The starting design is an 80-residue helical minibinder set against its target, an 8-oxo-dGTP diphosphatase from an Acholeplasmataceae bacterium.

Target sequence: MYKYTLCFIKRDNQVLMINRNKSPWMGCWNGLGGKIEDGENPTQCIKRELVEEANIDESFYDLKFKGIVTWNQEEFGFDGGLYLYIAELKKEINFFYPLKTREGILDFKEIDWVVSNDNYGTSHNIKYFLPYALKSDILREYNCYFEKNILKKVDVKLIAEDYFEKISY

Starting binder: SLADLPPDVQDVMQDNMAFMVFPGPTEDEAEADEDSERGIRARRRRAFVRAQMEQHIKDNLSPENQKKAMKFLRKMMGDN

This is the structural model for those sequences.
């Protein structure tokens, strides 16, 4: 069971991002999400985090699991991953963006900006997985390979359609 | 290795790794001449990543465990 979740709320050609005012990624734009708490599954975690971080409850979206982002850095003993989601909006949000919150600043960012090669304003290797996640419901693993702190490659693999059923519920 | 550190240090360092999915320099940029535009960008990005990791350590650990985490981070980042 991985410890983290990540979700991008999609609206047209945009995704909702957060620039958090707390560590570890102050000053960078990221998807919504966080750590899975005791007694909850990854889907429950994302639903809770979307309320906590963005004040958006599940009536506003259809939630789609898209796979996992993983990392295995053996030299220092890191082995982990996160559960990746897209939330597709199904009704209008009554907030104006950018929106200042207690967690940081929320804004809808153009997908083309988010995934551009020259983007230094986003965190994570979002450009390596977000286009796949937005285009299809096929479940994938996005395996991040590091040497020390340098990302050397991201291997993209299909995973079984029933993957999430085995680890949830 | 990470497993040899206190549990709260392990958690903080794993948080840092999860967010290190943020692209650091490409291998090409890491090998670039340090005075070139690409070399300067690579150094700036490494400094940013390190600062974020250090801030997370400072925010979430006791002073004693901060020392352990900082030592581990220096090894991971390749510092002397």
């Amino acid at each position: 069971m991985y410890k983290y979740t990540l979700c991008f709320i999609k609206r047209d050609n945009q995704v909702l991002m957060i620039n958090r005012n707390k560590s570890p990624w102050m000053g960078c734009w990221n998807g919504l999400g966080g750590k899975i708490e005791d007694g909850e599954n990854p889907t429950q975690c994302i639903k809770r985090e979307l309320v906590e971080e963005a004040n958006i409850d599940e009536s506003f979206y259809d939630l789609k699991f898209k796979g996992i982002v993983t990392w295995n850095q053996e030299e220092f003993g890191f082995d982990g991953g996160l559960y990746l989601y897209i939330a597709e909006l199904k009704k209008e949000i009554n907030f104006f963006y950018p929106l200042k919150t207690r967690e940081g600043i929320l804004d809808f960012k153009e997908i083309d900006w988010v995934v551009s090669n020259d983007n230094y304003g986003t965190s994570h290797n979002i450009k390596y997985f977000l286009p796949y996640a937005l285009k299809s419901d096929i479940l994938r693993e996005y395996n991040c390979y590091f040497e020390k702190n340098i990302l050397k490659k991201v291997d993209v693999k299909l995973i079984a359609e029933d993957y999430f059923e085995k680890i949830s519920y | 290795s990470l497993a040899d550190l206190p549990p709260d240090v392990q958690d903080v360092m794993q948080d840092n790794m999860a967010f290190m999915v943020f692209p650091g320099p490409t291998e090409d940029e890491a090998e670039a001449d340090e005075d070139s535009e690409r070399g300067i960008r690579a150094r700036r990005r490494r400094a940013f990543v390190r600062a974020q990791m250090e801030q997370h350590i400072k925010d979430n650990l006791s002073p004693e465990n901060q020392k352990k985490a900082m030592k581990f981070l220096r090894k991971m980042m390749g510092d002397n």

The binder's first helix lies across the target's Y4, W25, W71 and H124, and its second reaches target K152. The third runs along the target loops bearing S23 to C28 and Y120, while the fourth covers target F76 and F78. Every structure and every change in binding described here comes from computation, not measurement. Each variant is built on, and compared with, the best design so far, called the template. Mutations always refer to the binder.

Binder H56, in helix 3, lies against target S23 and P24 and hydrogen-bonds to the serine. Please excuse the basic question, but what does H56D do to affinity for the target?

Prediction: It leaves it about the same, so the template stays. Aspartate still touches S23, but the hydrogen bonds to it from binder positions 56 and 59 disappear. These probably exposed bonds may be worth little, since water can replace them.

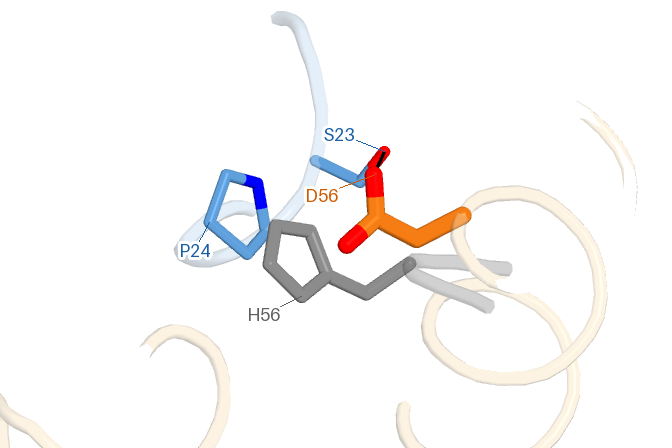
H56D beside target S23 and P24, with the old side chain gray, the new one orange and target residues blue. These views use one predicted model apiece and draw its polar contacts as dashes; the text counts only contacts that most of the models share.

Binder E27, in helix 2, forms a salt bridge with target K152. If we swap in the E27A variant, does the binder hold onto the target any differently?

Prediction: Not really, and E27 stays. Alanine rests against K152 and makes a backbone hydrogen bond with target L151, while binder P25 meets target I150. These gains may offset the lost charge pair.

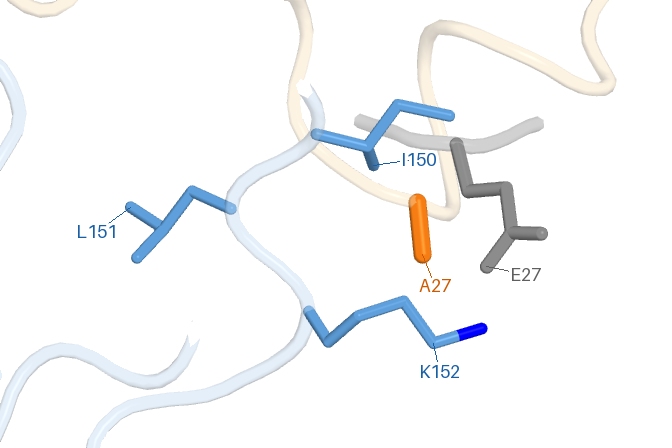
E27A with target I150, L151 and K152.

Binder V21, in helix 1, sits among target W71, H124, N125 and C144, its backbone bonded to N125. Hypothetically, would V21A make binding worse or better?

Prediction: Better, and V21A enters the template. Alanine only grazes target N125 and F146, but binder F22 now reaches N125 and C144, and binder A30 meets target I150. The branched valine may have kept its neighbors from settling against the target.

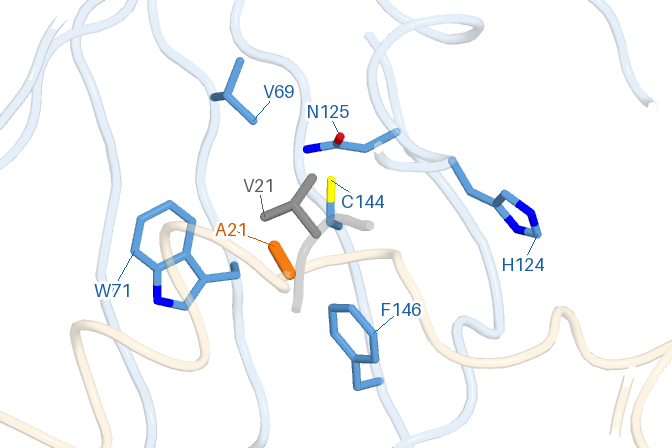
V21A with target V69, W71, H124, N125, C144 and F146.

Binder A18, a turn earlier in that helix, nestles against target Y4 and W71. What does A18I do to affinity?

Prediction: It reduces it, so alanine stays. Isoleucine keeps Y4 but loses W71, although binder F48 picks up target G27. The space by these aromatic rings probably suits a methyl group better than a bulky branch.

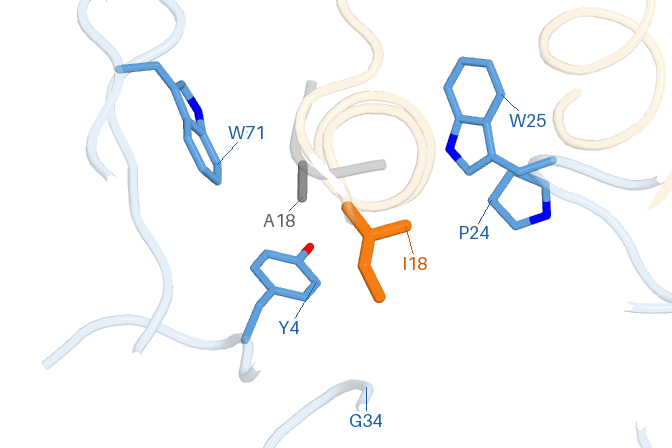
A18I with target Y4, P24, W25, G34 and W71.

Leucine branches farther from the backbone. If A18L replaces that same alanine against target Y4 and W71, does the binder hold on any differently?

Prediction: Yes, it loses hold, and A18L is dropped. Leucine touches target Y4 and W25 but not W71, and binder F22 leaves target N125 and C144. New contacts elsewhere do not compensate. With both larger residues faring worse, size is the likely problem.

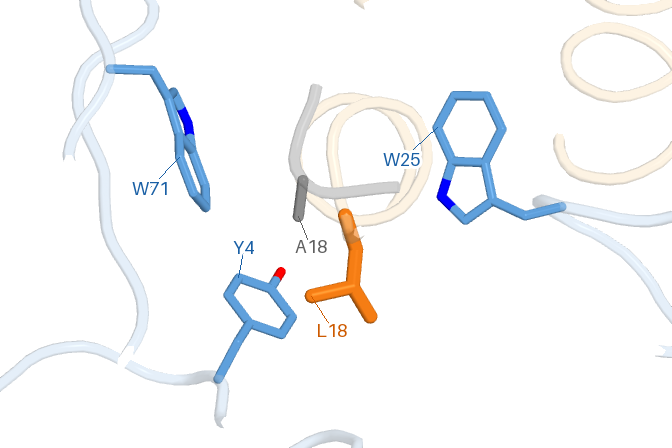
A18L with target Y4, W25 and W71.

Binder D11, also in helix 1, pairs with target K3. Would reversing its charge with D11R make binding worse or better?

Prediction: Worse, so D11 remains. The salt bridge goes, arginine merely brushes target K35, and binder D15 loses its backbone bond to target Y4. A positive side chain is probably unwelcome beside these lysines.

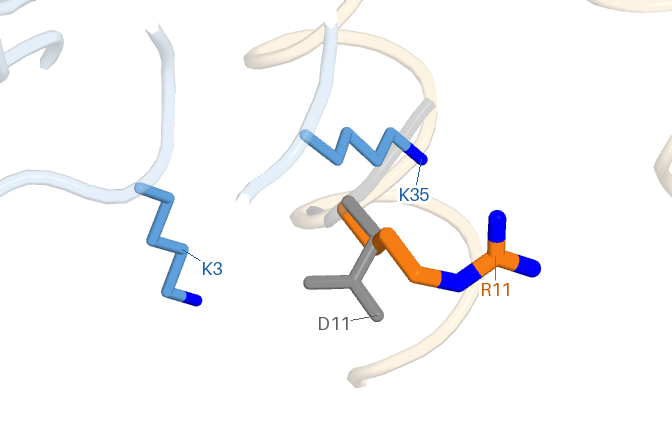
D11R with target K3 and K35.

Binder F72, in helix 4, leans on target F76 and F78. What happens to affinity with F72K?

Prediction: Very little, and the template stands. Lysine keeps contact with F76, plausibly through its hydrocarbon stem, but gives up F78. Helix 1 gains some contacts and sheds others, so the aromatic ring at 72 seems dispensable.

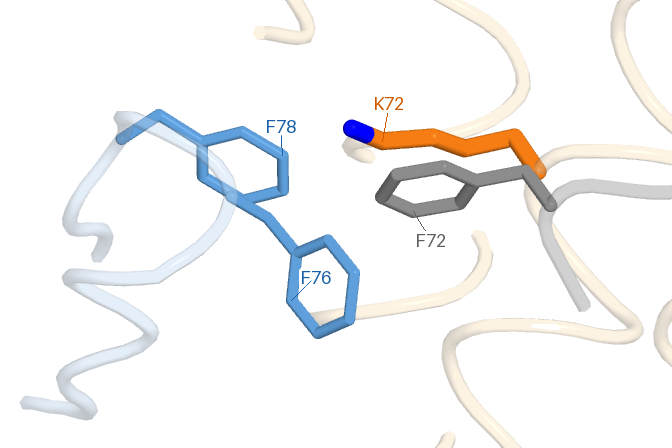
F72K with target F76 and F78.

In the template, binder E27 bonds to the backbone of target L151 and pairs with K152, while binder Q52, in helix 3, hydrogen-bonds to the backbone of target W25 and M26. Do E27R and Q52F together change the binder's hold?

Prediction: Yes, it loosens, and neither is kept. Arginine puts a positive charge near K152. Phenylalanine lies against target S23, P24 and M26 but cannot make glutamine's hydrogen bonds, and binder H56 loses its bond to S23. Repulsion, lost bonds or both could be responsible.

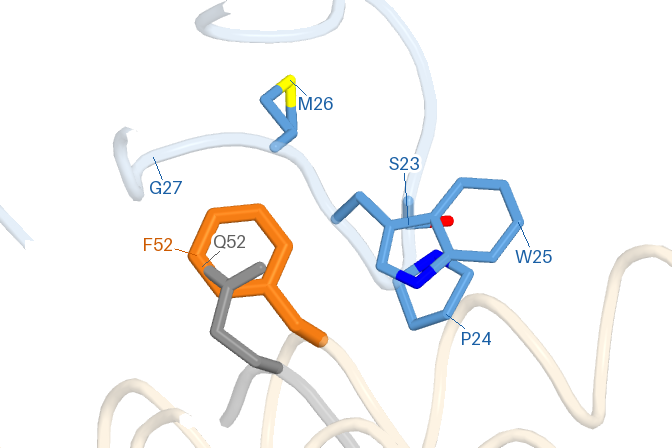
Q52F, one of the paired mutations, with target S23, P24, W25, M26 and G27.

Binder M77, in helix 4, makes only glancing contact with target N149. Would M77V be worse or better for binding?

Prediction: Neither, so methionine stays. Valine sits more fully against N149, but a small hydrophobic group probably gains little from meeting a polar loop residue.

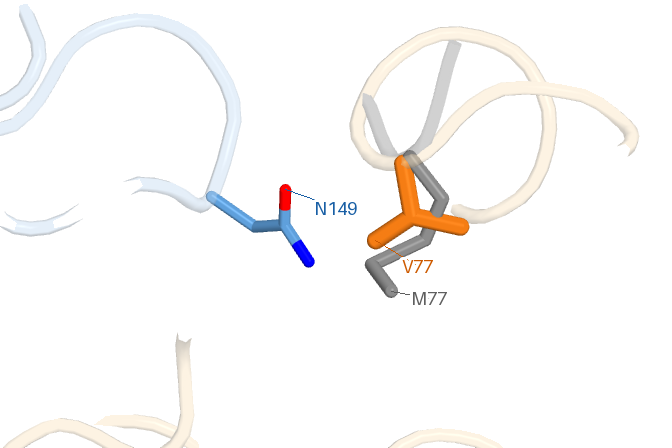
M77V with target N149.

Binder R41, in helix 3, now forms a salt bridge with target D118 and lies along Y120. What does R41I do to affinity?

Prediction: It leaves it roughly unchanged, and R41 is retained. Isoleucine loses the bridge but preserves the Y120 contact, while binder A21 gains a backbone bond to target N125. The charge pair appears optional here.

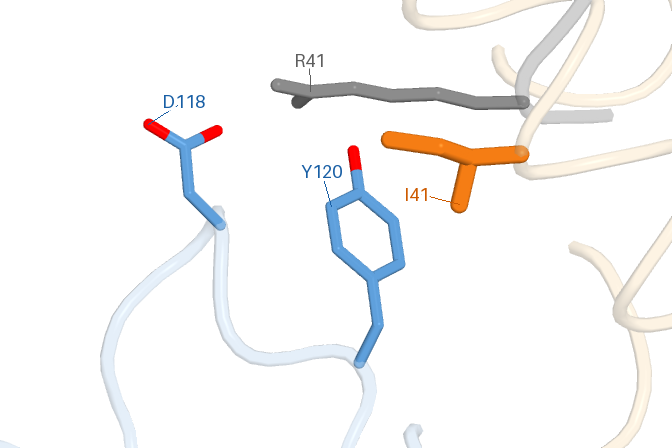
R41I with target D118 and Y120.

Binder L2, in the opening loop, touches target F78 and shares a backbone hydrogen bond with F76. Does the L2E variant hold on any differently?

Prediction: No, much as before, and it is not adopted. Glutamate lies by target G77 and F78 without that bond, while binder L5 and Q10 move onto F78. The end of the chain may be flexible enough for neighbors to fill in.

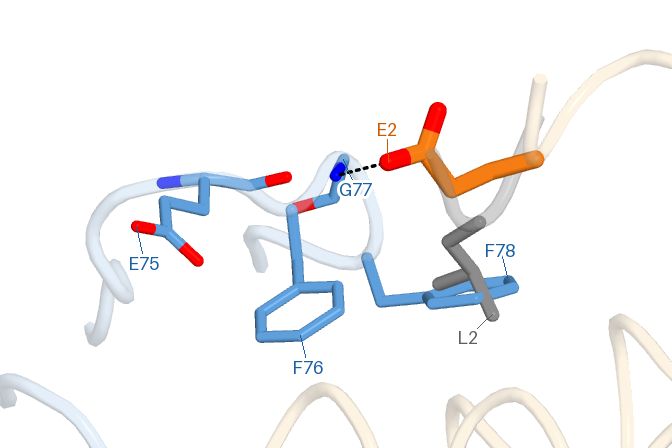
L2E with target E75, F76, G77 and F78.

Binder F19, in helix 1, contacts target Y4, P24 and W25. Would the larger ring of F19W make binding worse or better?

Prediction: Neither, and F19 stays. Tryptophan retains only W25, and binder M20 slips off that residue. The lost contacts do not explain the even result, though an aromatic ring against W25 may be enough.

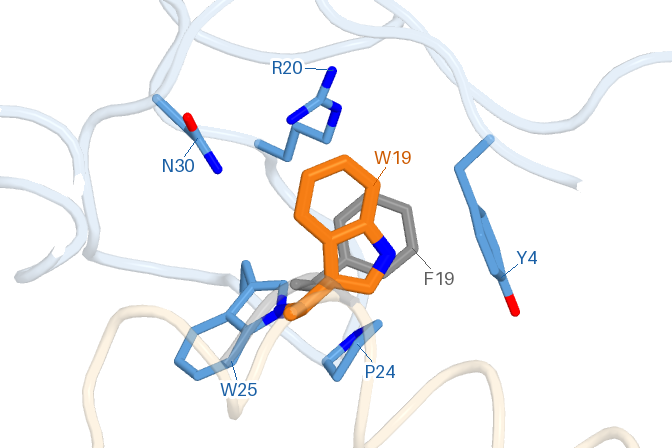
F19W with target Y4, R20, P24, W25 and N30.

Binder P25, in the loop after helix 1, makes a backbone hydrogen bond with target L151. How does P25F affect affinity?

Prediction: Hardly at all, so the template is unchanged. Phenylalanine keeps that bond and adds a backbone bond with target N149, while binder R38 pairs with target D118. The new ring finds no steady partner, which may be why nothing is gained.

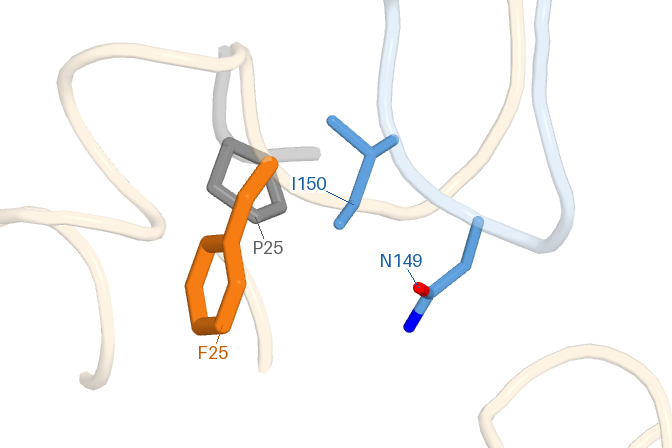
P25F with target N149 and I150.

Binder R45, in helix 3, rests on target Y120 and H124 and hydrogen-bonds to the histidine, while binder M77 skims target N149. With R45K and M77R together, is the hold any different?

Prediction: Yes, it weakens, and both are discarded. Lysine keeps Y120 but loses H124, arginine at 77 has no lasting target contact, and binder F22 leaves target C144 and F146. Lysine's shorter reach is a plausible cause, but the mutations cannot be judged separately.

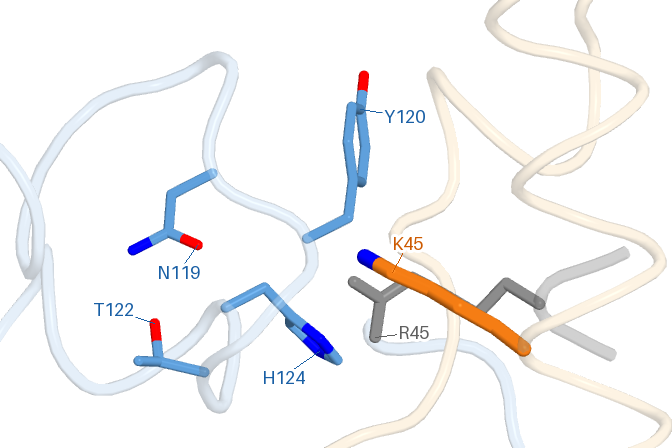
R45K, one of the paired mutations, with target N119, Y120, T122 and H124.

Binder P23, at the end of helix 1, touches target W25, and binder Q52 bonds to the backbone of target W25 and M26. Would P23T with Q52N make binding worse or better?

Prediction: Better, and both join the template. Threonine hydrogen-bonds to target S123. Asparagine bonds to the backbone of target P24 and M26 and nestles against P24. Binder A21 also gains target W71 and a backbone bond to N125, though binder F22 loses some contacts. Short polar groups may fit these loops well, but neither mutation can take the credit alone.

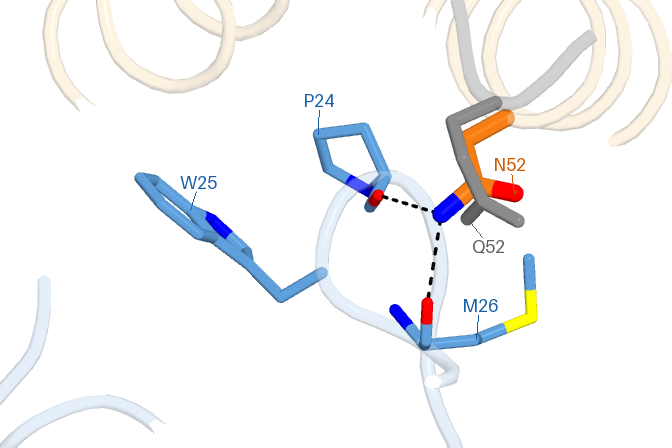
Q52N, one of the paired mutations, with target P24, W25 and M26.

In this template, binder P25 still shares its backbone bond with target L151. What does P25Y do to affinity?

Prediction: It leaves it about where it was, and proline stays. The bond survives, while binder F22 loses target V69. As with phenylalanine, the position seems to work through its backbone, with little use for a ring.

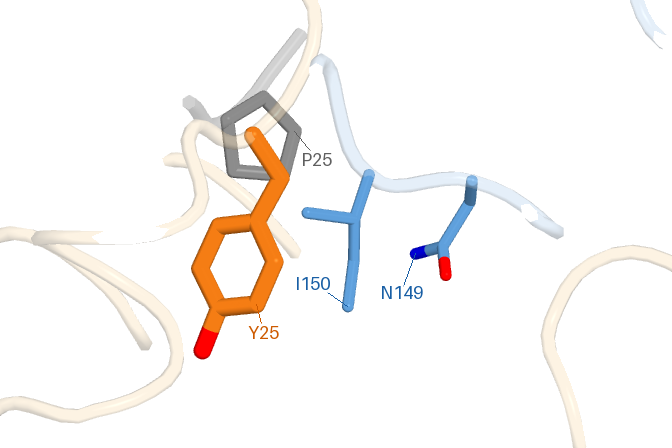
P25Y with target N149 and I150.

Binder G24, in the same loop, is only faintly in touch with target N125. If we swap in G24S, does the binder hold on any differently?

Prediction: Yes, it holds on better, and G24S is carried forward. The serine's backbone hydrogen-bonds to N125. Binder A21 gains target C144, E27 gains target I150, and E29 bonds to target H124, while several contacts go, including the bond from binder P25 to target L151. Serine is less flexible than glycine and may steady the loop in a useful shape.

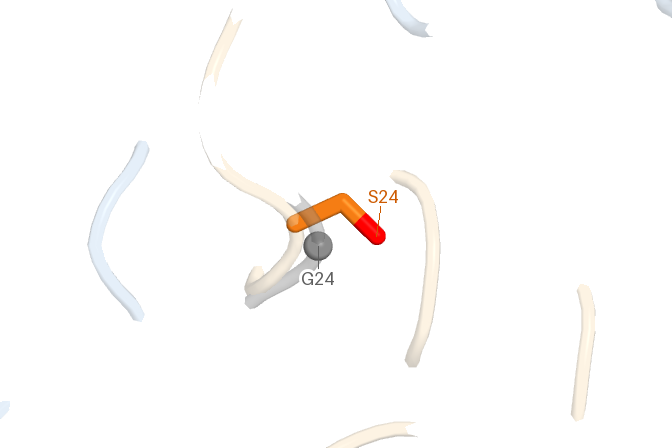
G24S, with no target residue close enough to be drawn.

Binder E27 now lies against target I150 and K152, bonds to the L151 backbone and keeps its salt bridge with K152. Would the uncharged E27Q be worse or better?

Prediction: Worse, so glutamate remains. Glutamine trades the salt bridge for a hydrogen bond and loses I150, and binder E29 loses its own salt bridge with target K127. Since alanine was tolerated in the starting design, charge is not always essential at 27. It may matter more with the loop in its present arrangement.

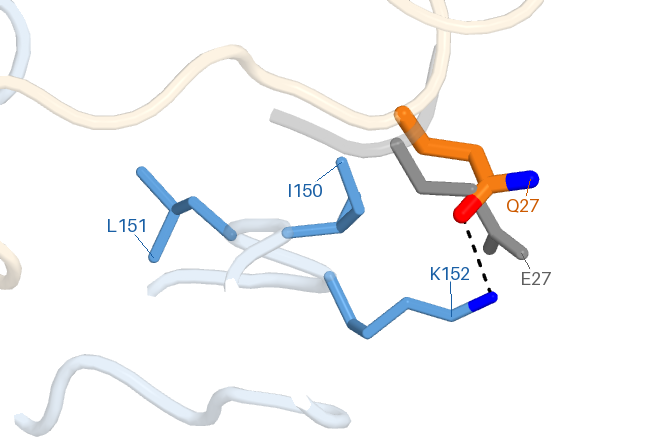
E27Q with target I150, L151 and K152.

The best design overall carries V21A, P23T, G24S and Q52N. It is predicted to bind far better than the starting design, and its modelled interface is a confident one.

Final binder: SLADLPPDVQDVMQDNMAFMAFTSPTEDEAEADEDSERGIRARRRRAFVRANMEQHIKDNLSPENQKKAMKFLRKMMGDN

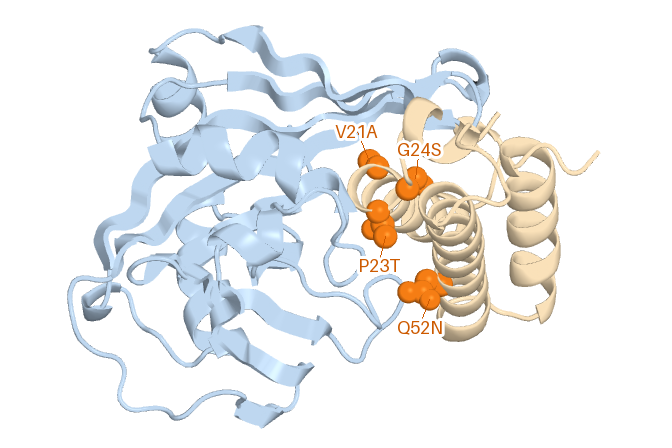
The final complex, with the target pale blue, the binder pale orange and side chains that differ from the start as orange spheres.

For this target, the predictions favor a close fit along helix 1, with small side chains at binder positions 18 and 21 beside target W71. Around them, binder M17 covers target W71, F78 and F146, an aromatic residue at 19 meets target W25, and binder F22 sits among target L6, W25, V69, L82 and F129. M17 and F22 were never varied, so their importance is inferred from their contacts.

At the target's loops and around N125, the predictions favor short polar residues: serine at binder position 24, and threonine at 23 together with asparagine at 52. They also favor acidic residues facing the target's lysines, with binder D11 at K3 and E27 at K152, alongside the untested D15 at K35 and E29 at K127. Binder positions 2, 25, 41, 56 and 72 tolerate the replacements tried, with no predicted gain. The changes to avoid are bulk at 18, a positive charge at 11, glutamine at 27 in the final setting, and the combinations E27R with Q52F and R45K with M77R.